# Substitutions in a minibinder against a Jonquetella peptidase M15A C-terminal domain-containing protein

Target sequence: MTLVISDGMSKSAALAVSPACPCCGLDLTAPELDAAVKKLWERVGPLRITSGTRCPSHNRAVGGVPRSRHLRGRAVDVAADSGLLRAICRAAEECGFNQILPYQEKGYVHLGV

Starting binder: MSLRERLREVLERIAEALRDSATEIIFFPKRSTFIFMLKGGKINEDHLDEYDDLKRELDPREASEAFVEILRRNGLEVEVVR

A model of the two together, with the target as the first chain:
């Protein structure tokens, strides 16, 4: 891991979706979510955010539930290798997230406030 | 239906889904928060949001302790981290 400090924002993470909806640019990121994500970033290093705010059509396209917190800017999906997933979840619990759903086989965690 | 009755109904639905998907459940009593380590498949996040709403209306400690009880009745182990 030669790029530990800067590589918390690897090219994949740098190309990862901003907190805005990829199809229309909608960004409803709540202040509580922003604060929690920043705390988590400080604790575990840069995050690979793959999904933040979703507009209704995008939410349906990705199989999100009808009242998903992503629709309200209150959730992010963070990609993580399975070996890091537990550590990220434990840190997230301390950062203000109250919805923590790691999907081990899919390699990401859903984090909501 | 009372808020407590609705809470138990929602919790039973969540626990039923977790029987098929959760590999590990961790409970943090200090903030009444759970981590559900899931294999694959999607859990119904709307049910979790309803639980969170009911938790706020009733009492977070009471609601989360009820959740642990229901999870254990459904054969799910819950690790408690104080």

All structures and outcomes here were computed rather than measured, with each effect judged by comparing predicted interfaces.

## R to S at position 31, F to Y at position 36

Relative to the starting binder, these substitutions were predicted to destabilize the complex greatly. The binder's loop residue R31 had formed a salt bridge with the target's E93, and F36, in the second strand, had packed against the target's L101. Serine has no charge, and tyrosine adds a polar hydroxyl to a hydrophobic contact. Either might have mattered, but no reliable pose emerged.

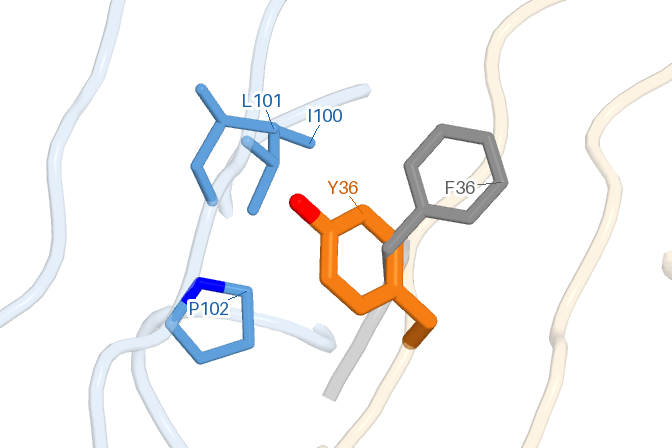
F to Y at position 36 near the target's I100, L101 and P102, with the old side chain gray, the new one orange and target residues blue. These views use one predicted model apiece and draw its polar contacts as dashes; only those that persist from model to model count as bonds in the text.

## E to Q at position 24, D to T at position 46

A large destabilization was predicted, and the binder could not be placed with confidence. Its first-strand E24 had paired with the target's R86, while D46, in the second helix, had lain against the target's V65 and R67 and hydrogen-bonded to the R67 backbone. Removing two negative charges beside arginines plausibly weakened both sites.

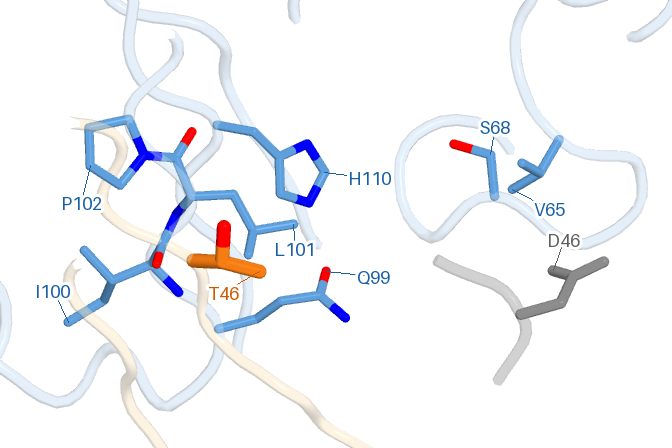
D to T at position 46, overlaid on the earlier pose, near the target's V65, S68 and L101.

## E to D at position 45, E to K at position 79

This design was predicted to destabilize the complex severely, and its pose was uncertain. The binder's E45, in the second helix, had rested on the target's V65, L101 and H110, and its loop residue E79 had formed a salt bridge with the target's R90. Aspartate may have been too short for the first site, and lysine may have been repelled at the second.

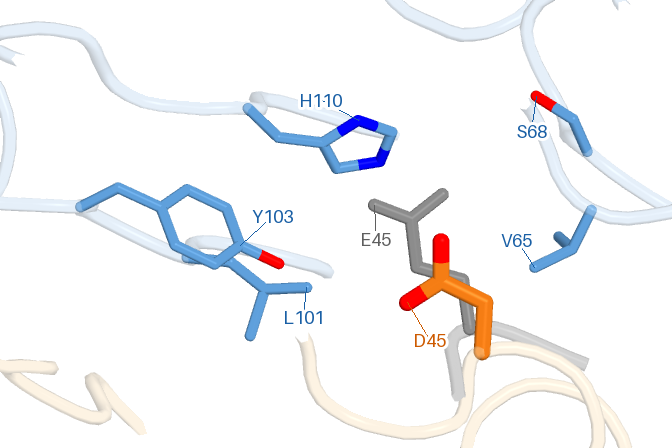
E to D at position 45 among the target's V65, L101, Y103 and H110.

## E to D at position 24, F to L at position 36

The pair was predicted to be strongly destabilizing, so the starting binder remained the best design so far. No dependable pose was found. Both strand substitutions kept their chemical class but lost size, which may have cost the binder's position 24 its reach to the target's R86, and position 36 some coverage of the target's L101.

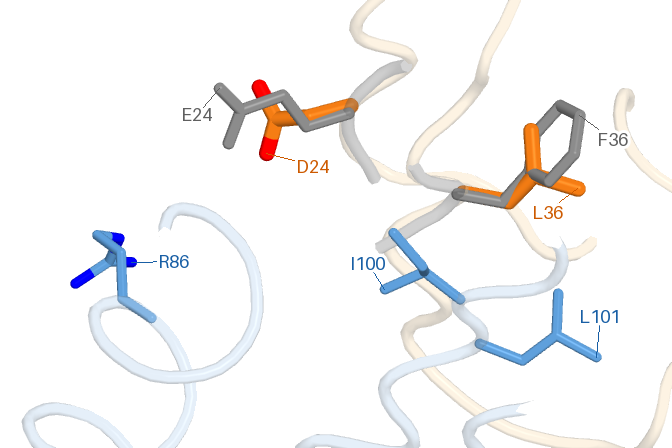
F to L at position 36 and E to D at position 24, with the target's R86, I100 and L101.

## K to P at position 39, D to N at position 49

Together these substitutions were predicted to stabilize the complex, and both were carried forward. In the binder's loop after the second strand, P39 kept the backbone hydrogen bond to the target's E105 but not the lysine's packing there. Proline may have stiffened this loop.

In the binder's second helix, N49 traded the aspartate's salt bridge and packing with the target's R69 for a hydrogen bond. It kept the bond to the target's Q99 and added one to the R67 backbone, as suits an amide that can both donate and accept. The binder's T23 lost its hydrogen bond to the target's Q104. Neither substitution could be credited alone.

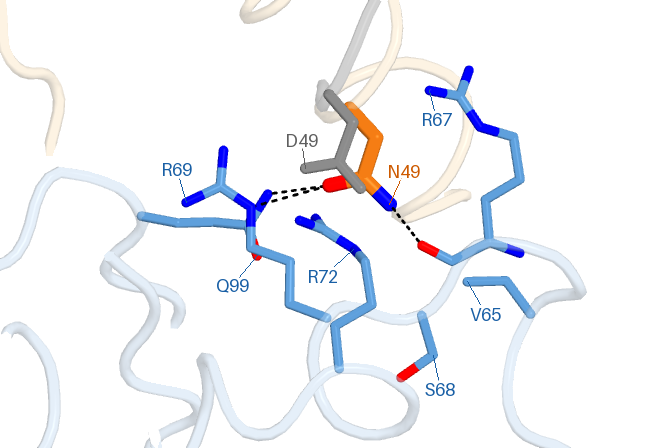
D to N at position 49 near the target's R67, R69 and Q99.

## I to V at position 35, D to F at position 46

Against the new best design so far, the prediction was a large destabilization, with no trustworthy pose. The binder's second-strand I35 had packed against the target's C89, R90, I100 and P102, and valine would fill less of that space. Phenylalanine at position 46 could not make the aspartate's hydrogen bond to the target's R67 backbone, and its bulk may also have interfered.

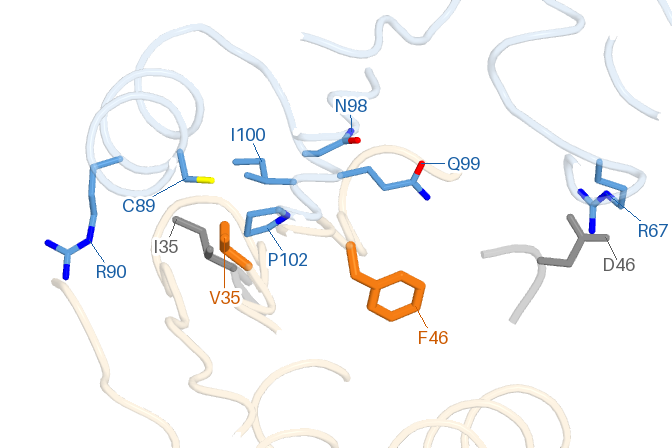
I to V at position 35 and D to F at position 46, overlaid on the earlier pose, with the target's R67, C89, I100 and P102.

## E to R at position 24, P to D at position 39

This combination was predicted to destabilize the complex and was not kept. The binder's R24 found no lasting contact to replace the salt bridge with the target's R86. Its D39 packed against the target's E105, bringing like charges together, and the backbone bond there disappeared. These changes apparently outweighed new packing by the binder's R31 on the target's E93 and a new backbone bond from its F36 to the target's I100.

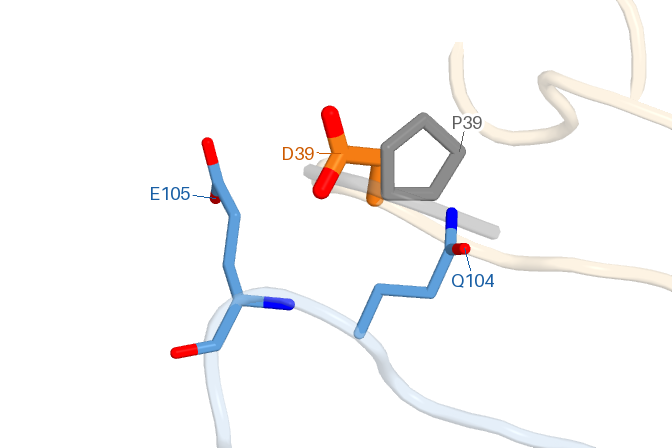
P to D at position 39 beside the target's Q104 and E105.

## I to V at position 35, M to F at position 37

These second-strand substitutions were predicted to stabilize the complex, giving a new best design so far. The binder's F37 kept the methionine's contacts with the target's P102 and Q104 and also reached R86, where a flat ring can lie along the arginine side chain. V35 still touched the target's C89, I100 and P102 but no longer R90. The binder's F36 gained a backbone hydrogen bond to the target's I100. The added contact made phenylalanine the likelier contributor, though it was not tested alone.

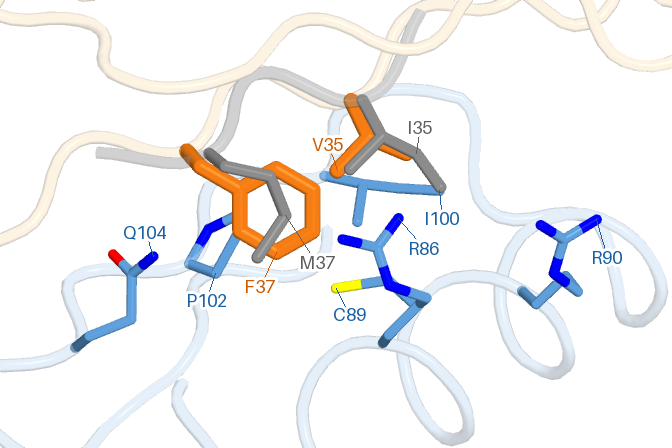
I to V at position 35 and M to F at position 37 against the target's R86, C89, I100, P102 and Q104.

## L to G at position 38, E to I at position 45

The complex was predicted to be greatly destabilized, and the design was set aside. The binder's loop residue L38 had covered the target's L101 and Y103 and made a backbone bond with P102, whereas glycine offered only a backbone bond to Q104. I45 touched just the target's V65, losing the glutamate's contact with L101 and hydrogen bond to Y103. The binder's F36 also let go of the target's I100 and L101. New contacts with the target's R90 and E93 apparently could not offset the uncovering of L101.

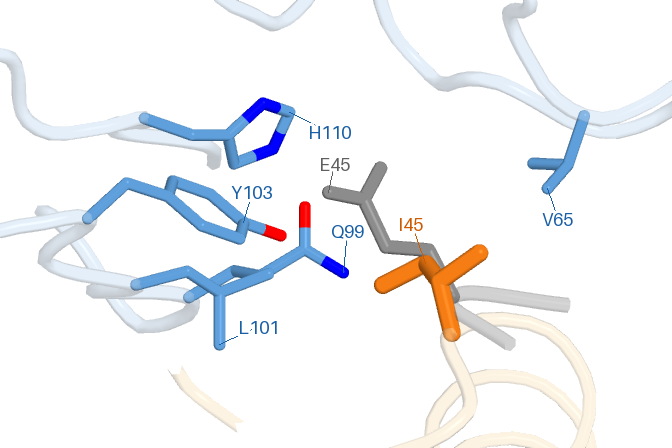
E to I at position 45 among the target's V65, L101, Y103 and H110.

## F to L at position 37, K to L at position 42

A steep loss of stability was predicted, leaving no credible pose. The binder's F37 had spanned the target's R86, P102 and Q104, which a smaller, branched leucine might not manage. Its loop residue K42 had only grazed the target's K106, so the contacts said little about that substitution.

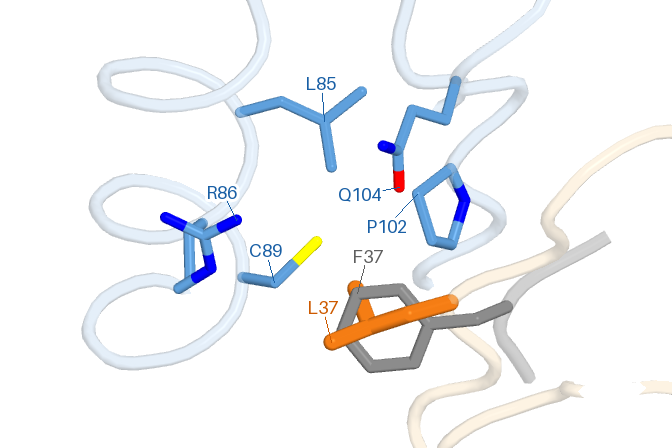
F to L at position 37 near the target's R86, P102 and Q104.

## E to K at position 24, D to E at position 46

These substitutions were predicted to destabilize the complex sharply. The binder's K24 put a positive charge beside the target's R86, where a salt bridge had been. E46 kept its hydrogen bond to the target's R67 backbone and gained a salt bridge with that residue, but left V65. The binder's F37 shifted from the target's Q104 toward C89, and its F28 lost the target's R90. Repulsion at R86 was a plausible cause, though not isolated.

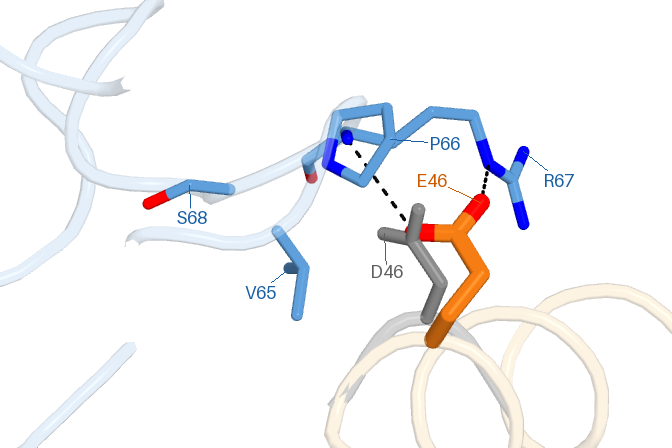
D to E at position 46 beside the target's V65, P66, R67 and S68.

## G to E at position 40, E to D at position 79

This pair of loop substitutions was predicted to be highly destabilizing. The binder's position 40 only brushed the target's E105 before and after, and D79 lost what had become a faint contact with the target's R90. Nearby, however, the binder's L38 lost the target's L101, and its P39 lost packing on the target's Q104 and the backbone bond with E105. The loop may have needed glycine's flexibility, or tolerated an acid poorly near E105.

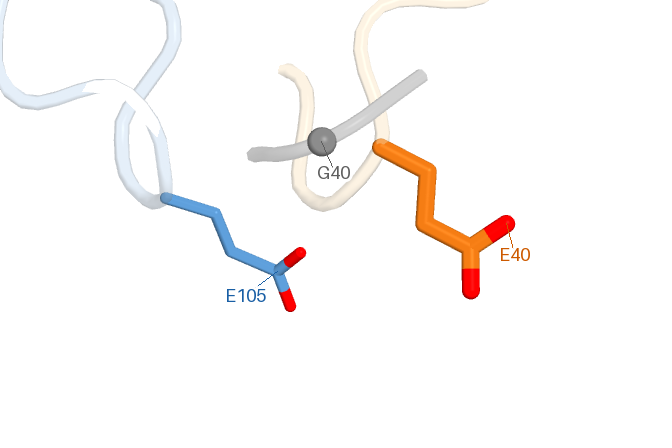
G to E at position 40 near the target's E105.

## F to M at position 37, E to I at position 45

The prediction was a major destabilization, without a well-defined pose. Methionine at the binder's position 37 had earlier fallen short of the target's R86, but had supported a bound pose. Isoleucine at position 45 could not hydrogen-bond to the target's Y103 and had now appeared in two strongly destabilized designs, which cast more suspicion on it.

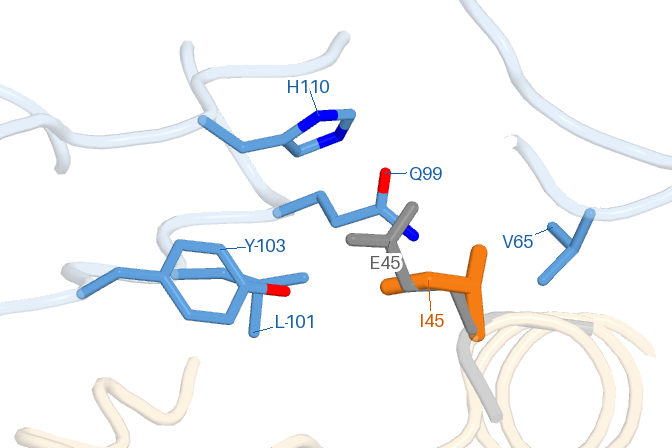
E to I at position 45 near the target's V65, Q99, L101 and Y103.

## E to D at position 24, F to W at position 37

This design was predicted to destabilize the complex heavily. The binder's W37 kept the phenylalanine's contacts and added the target's L85 and C89, but D24 lost the salt bridge to the target's R86 and F28 came away from the target's R90. Either the broader ring did not compensate for the shorter acid, or its bulk was itself unfavorable.

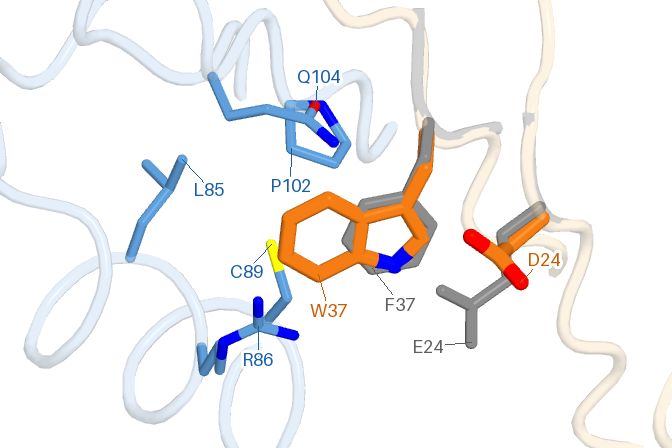
F to W at position 37 and E to D at position 24, with the target's L85, R86, C89, P102 and Q104.

## R to E at position 4, V to I at position 35

Stabilization was predicted for this pair, which became the best design so far. Restoring isoleucine at the binder's position 35 recovered packing on the target's R90 while keeping C89, I100 and P102, suggesting that the extra carbon filled the site better. Position 4, in the binder's first helix, had no persistent target contact with either residue, although an indirect effect of its charge could not be excluded.

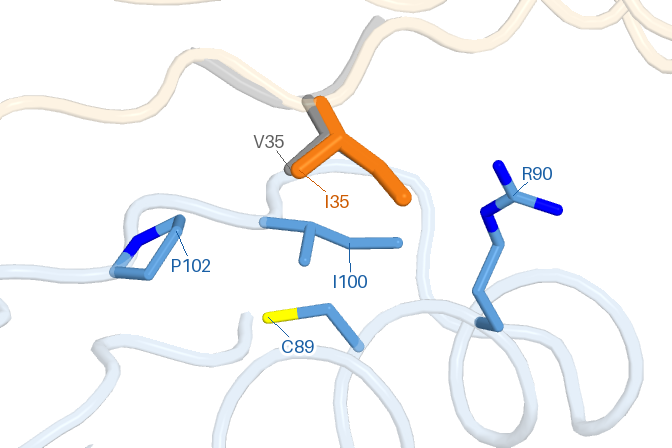
V to I at position 35 against the target's C89, R90, I100 and P102.

## F to H at position 34, F to P at position 36

The two second-strand substitutions were predicted to destabilize the complex drastically. The binder moved to a different pose, with H34 and P36 merely skimming the target's V4, I5 and S6, and lost packing on the target's R90 and N98. Its F34 had only lightly touched the target's I100, but F36 had made a backbone bond to I100 and covered L101. Proline lacks a backbone NH and fits strands poorly, so it probably disrupted this pairing.

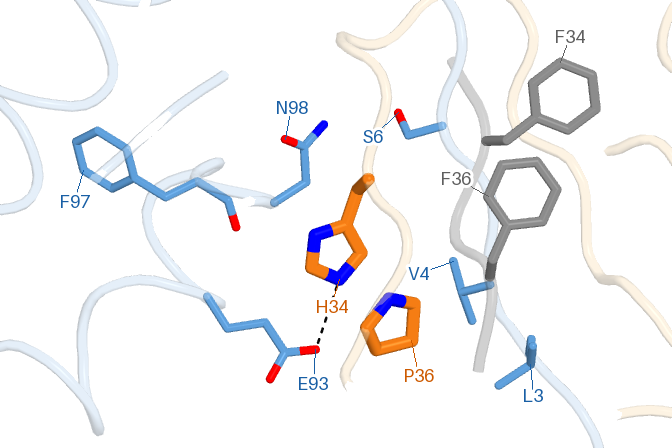
F to H at position 34 and F to P at position 36, with the old binder overlaid on the new pose, near the target's L3, V4, S6 and N98.

## T to R at position 33, L to M at position 38

Here the complex was predicted to be far less stable, and the binder's placement was unresolved. Its second-strand T33 had packed against the target's E93 and N98. Arginine might have paired with E93, but is much larger and favors strands less. Methionine at position 38 may have fitted the target's L101 and Y103 less snugly than leucine.

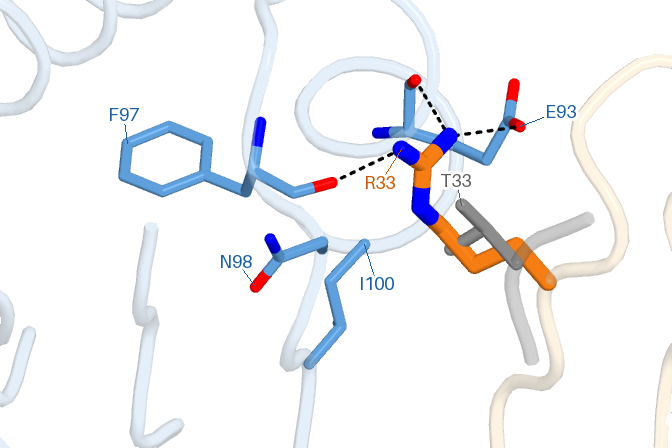
T to R at position 33 near the target's E93, F97, N98 and I100.

## N to R at position 49, E to Q at position 50

These second-helix substitutions were predicted to cause a large destabilization, with no convincing pose. The binder's N49 had hydrogen-bonded to the target's R69, Q99 and R67 backbone, while E50 had no regular contact. Aspartate and asparagine had both fitted position 49, so a long positive side chain among the target's arginines seemed the likelier problem.

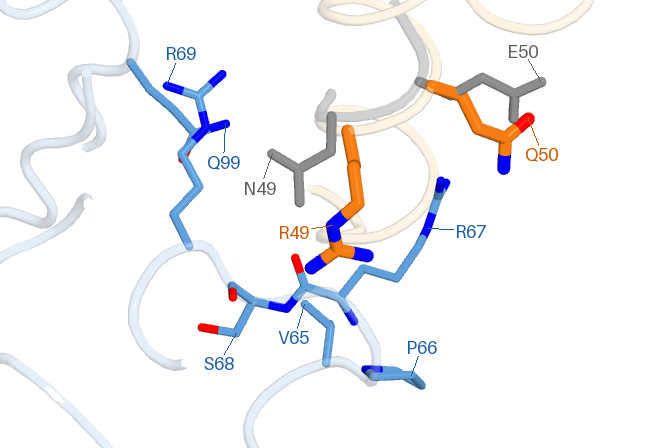
N to R at position 49 and E to Q at position 50, overlaid on the earlier pose, near the target's R67, R69 and Q99.

## E to D at position 24, F to L at position 37

The pair was predicted to destabilize the complex greatly, and no pose could be trusted. The binder's E24 and F37 had both engaged the target's R86, one through charge and the other through packing. Shrinking both may have left that arginine without a partner.

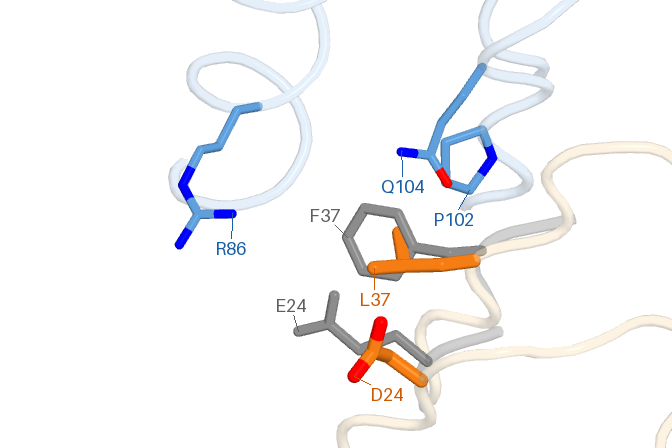
F to L at position 37 and E to D at position 24, with the target's R86, P102 and Q104.

## The overall best design and what the predictions favor

Final binder: MSLEERLREVLERIAEALRDSATEIIFFPKRSTFIFFLPGGKINEDHLNEYDDLKRELDPREASEAFVEILRRNGLEVEVVR

This design carried R to E at position 4, M to F at position 37, K to P at position 39 and D to N at position 49. Its interface was confidently modelled, and it was predicted to stabilize the complex greatly relative to the start.

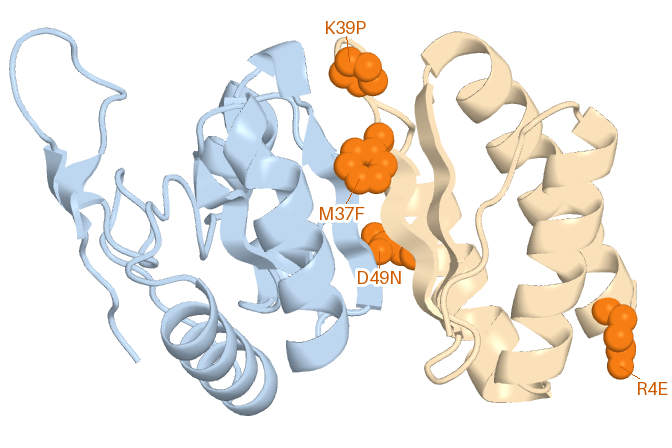
The whole final complex, with the target pale blue, the binder pale orange and side chains that differ from the start as orange spheres.

Because substitutions came in pairs, preferences at single positions remained inferences. The predictions favored a binder strand and loop that made backbone hydrogen bonds along the target's I100 to E105. On the binder, this meant a branched hydrophobic residue at 35, preferably I, against the target's C89, R90, I100 and P102; F at 37 across R86, P102 and Q104; and F at 36 and L at 38 over L101. A compact T at 33 and a loop with P at 39 and G at 40 flanked this core.

Around it, the predictions favored complementary polar groups. The binder's E24, E79 and D52 paired with the target's R86, R90 and R69, and its R31 with the target's E93. In the second helix, E45 hydrogen-bonded to the target's Y103, while the short D46 and N49 reached the target's R67 backbone.

The predictions disfavored designs that shortened or removed the binder's acids at 24 and 45, placed positive charge beside the target's arginines or negative charge beside its E105, stripped packing from its L101, or put proline in the binder's pairing strand.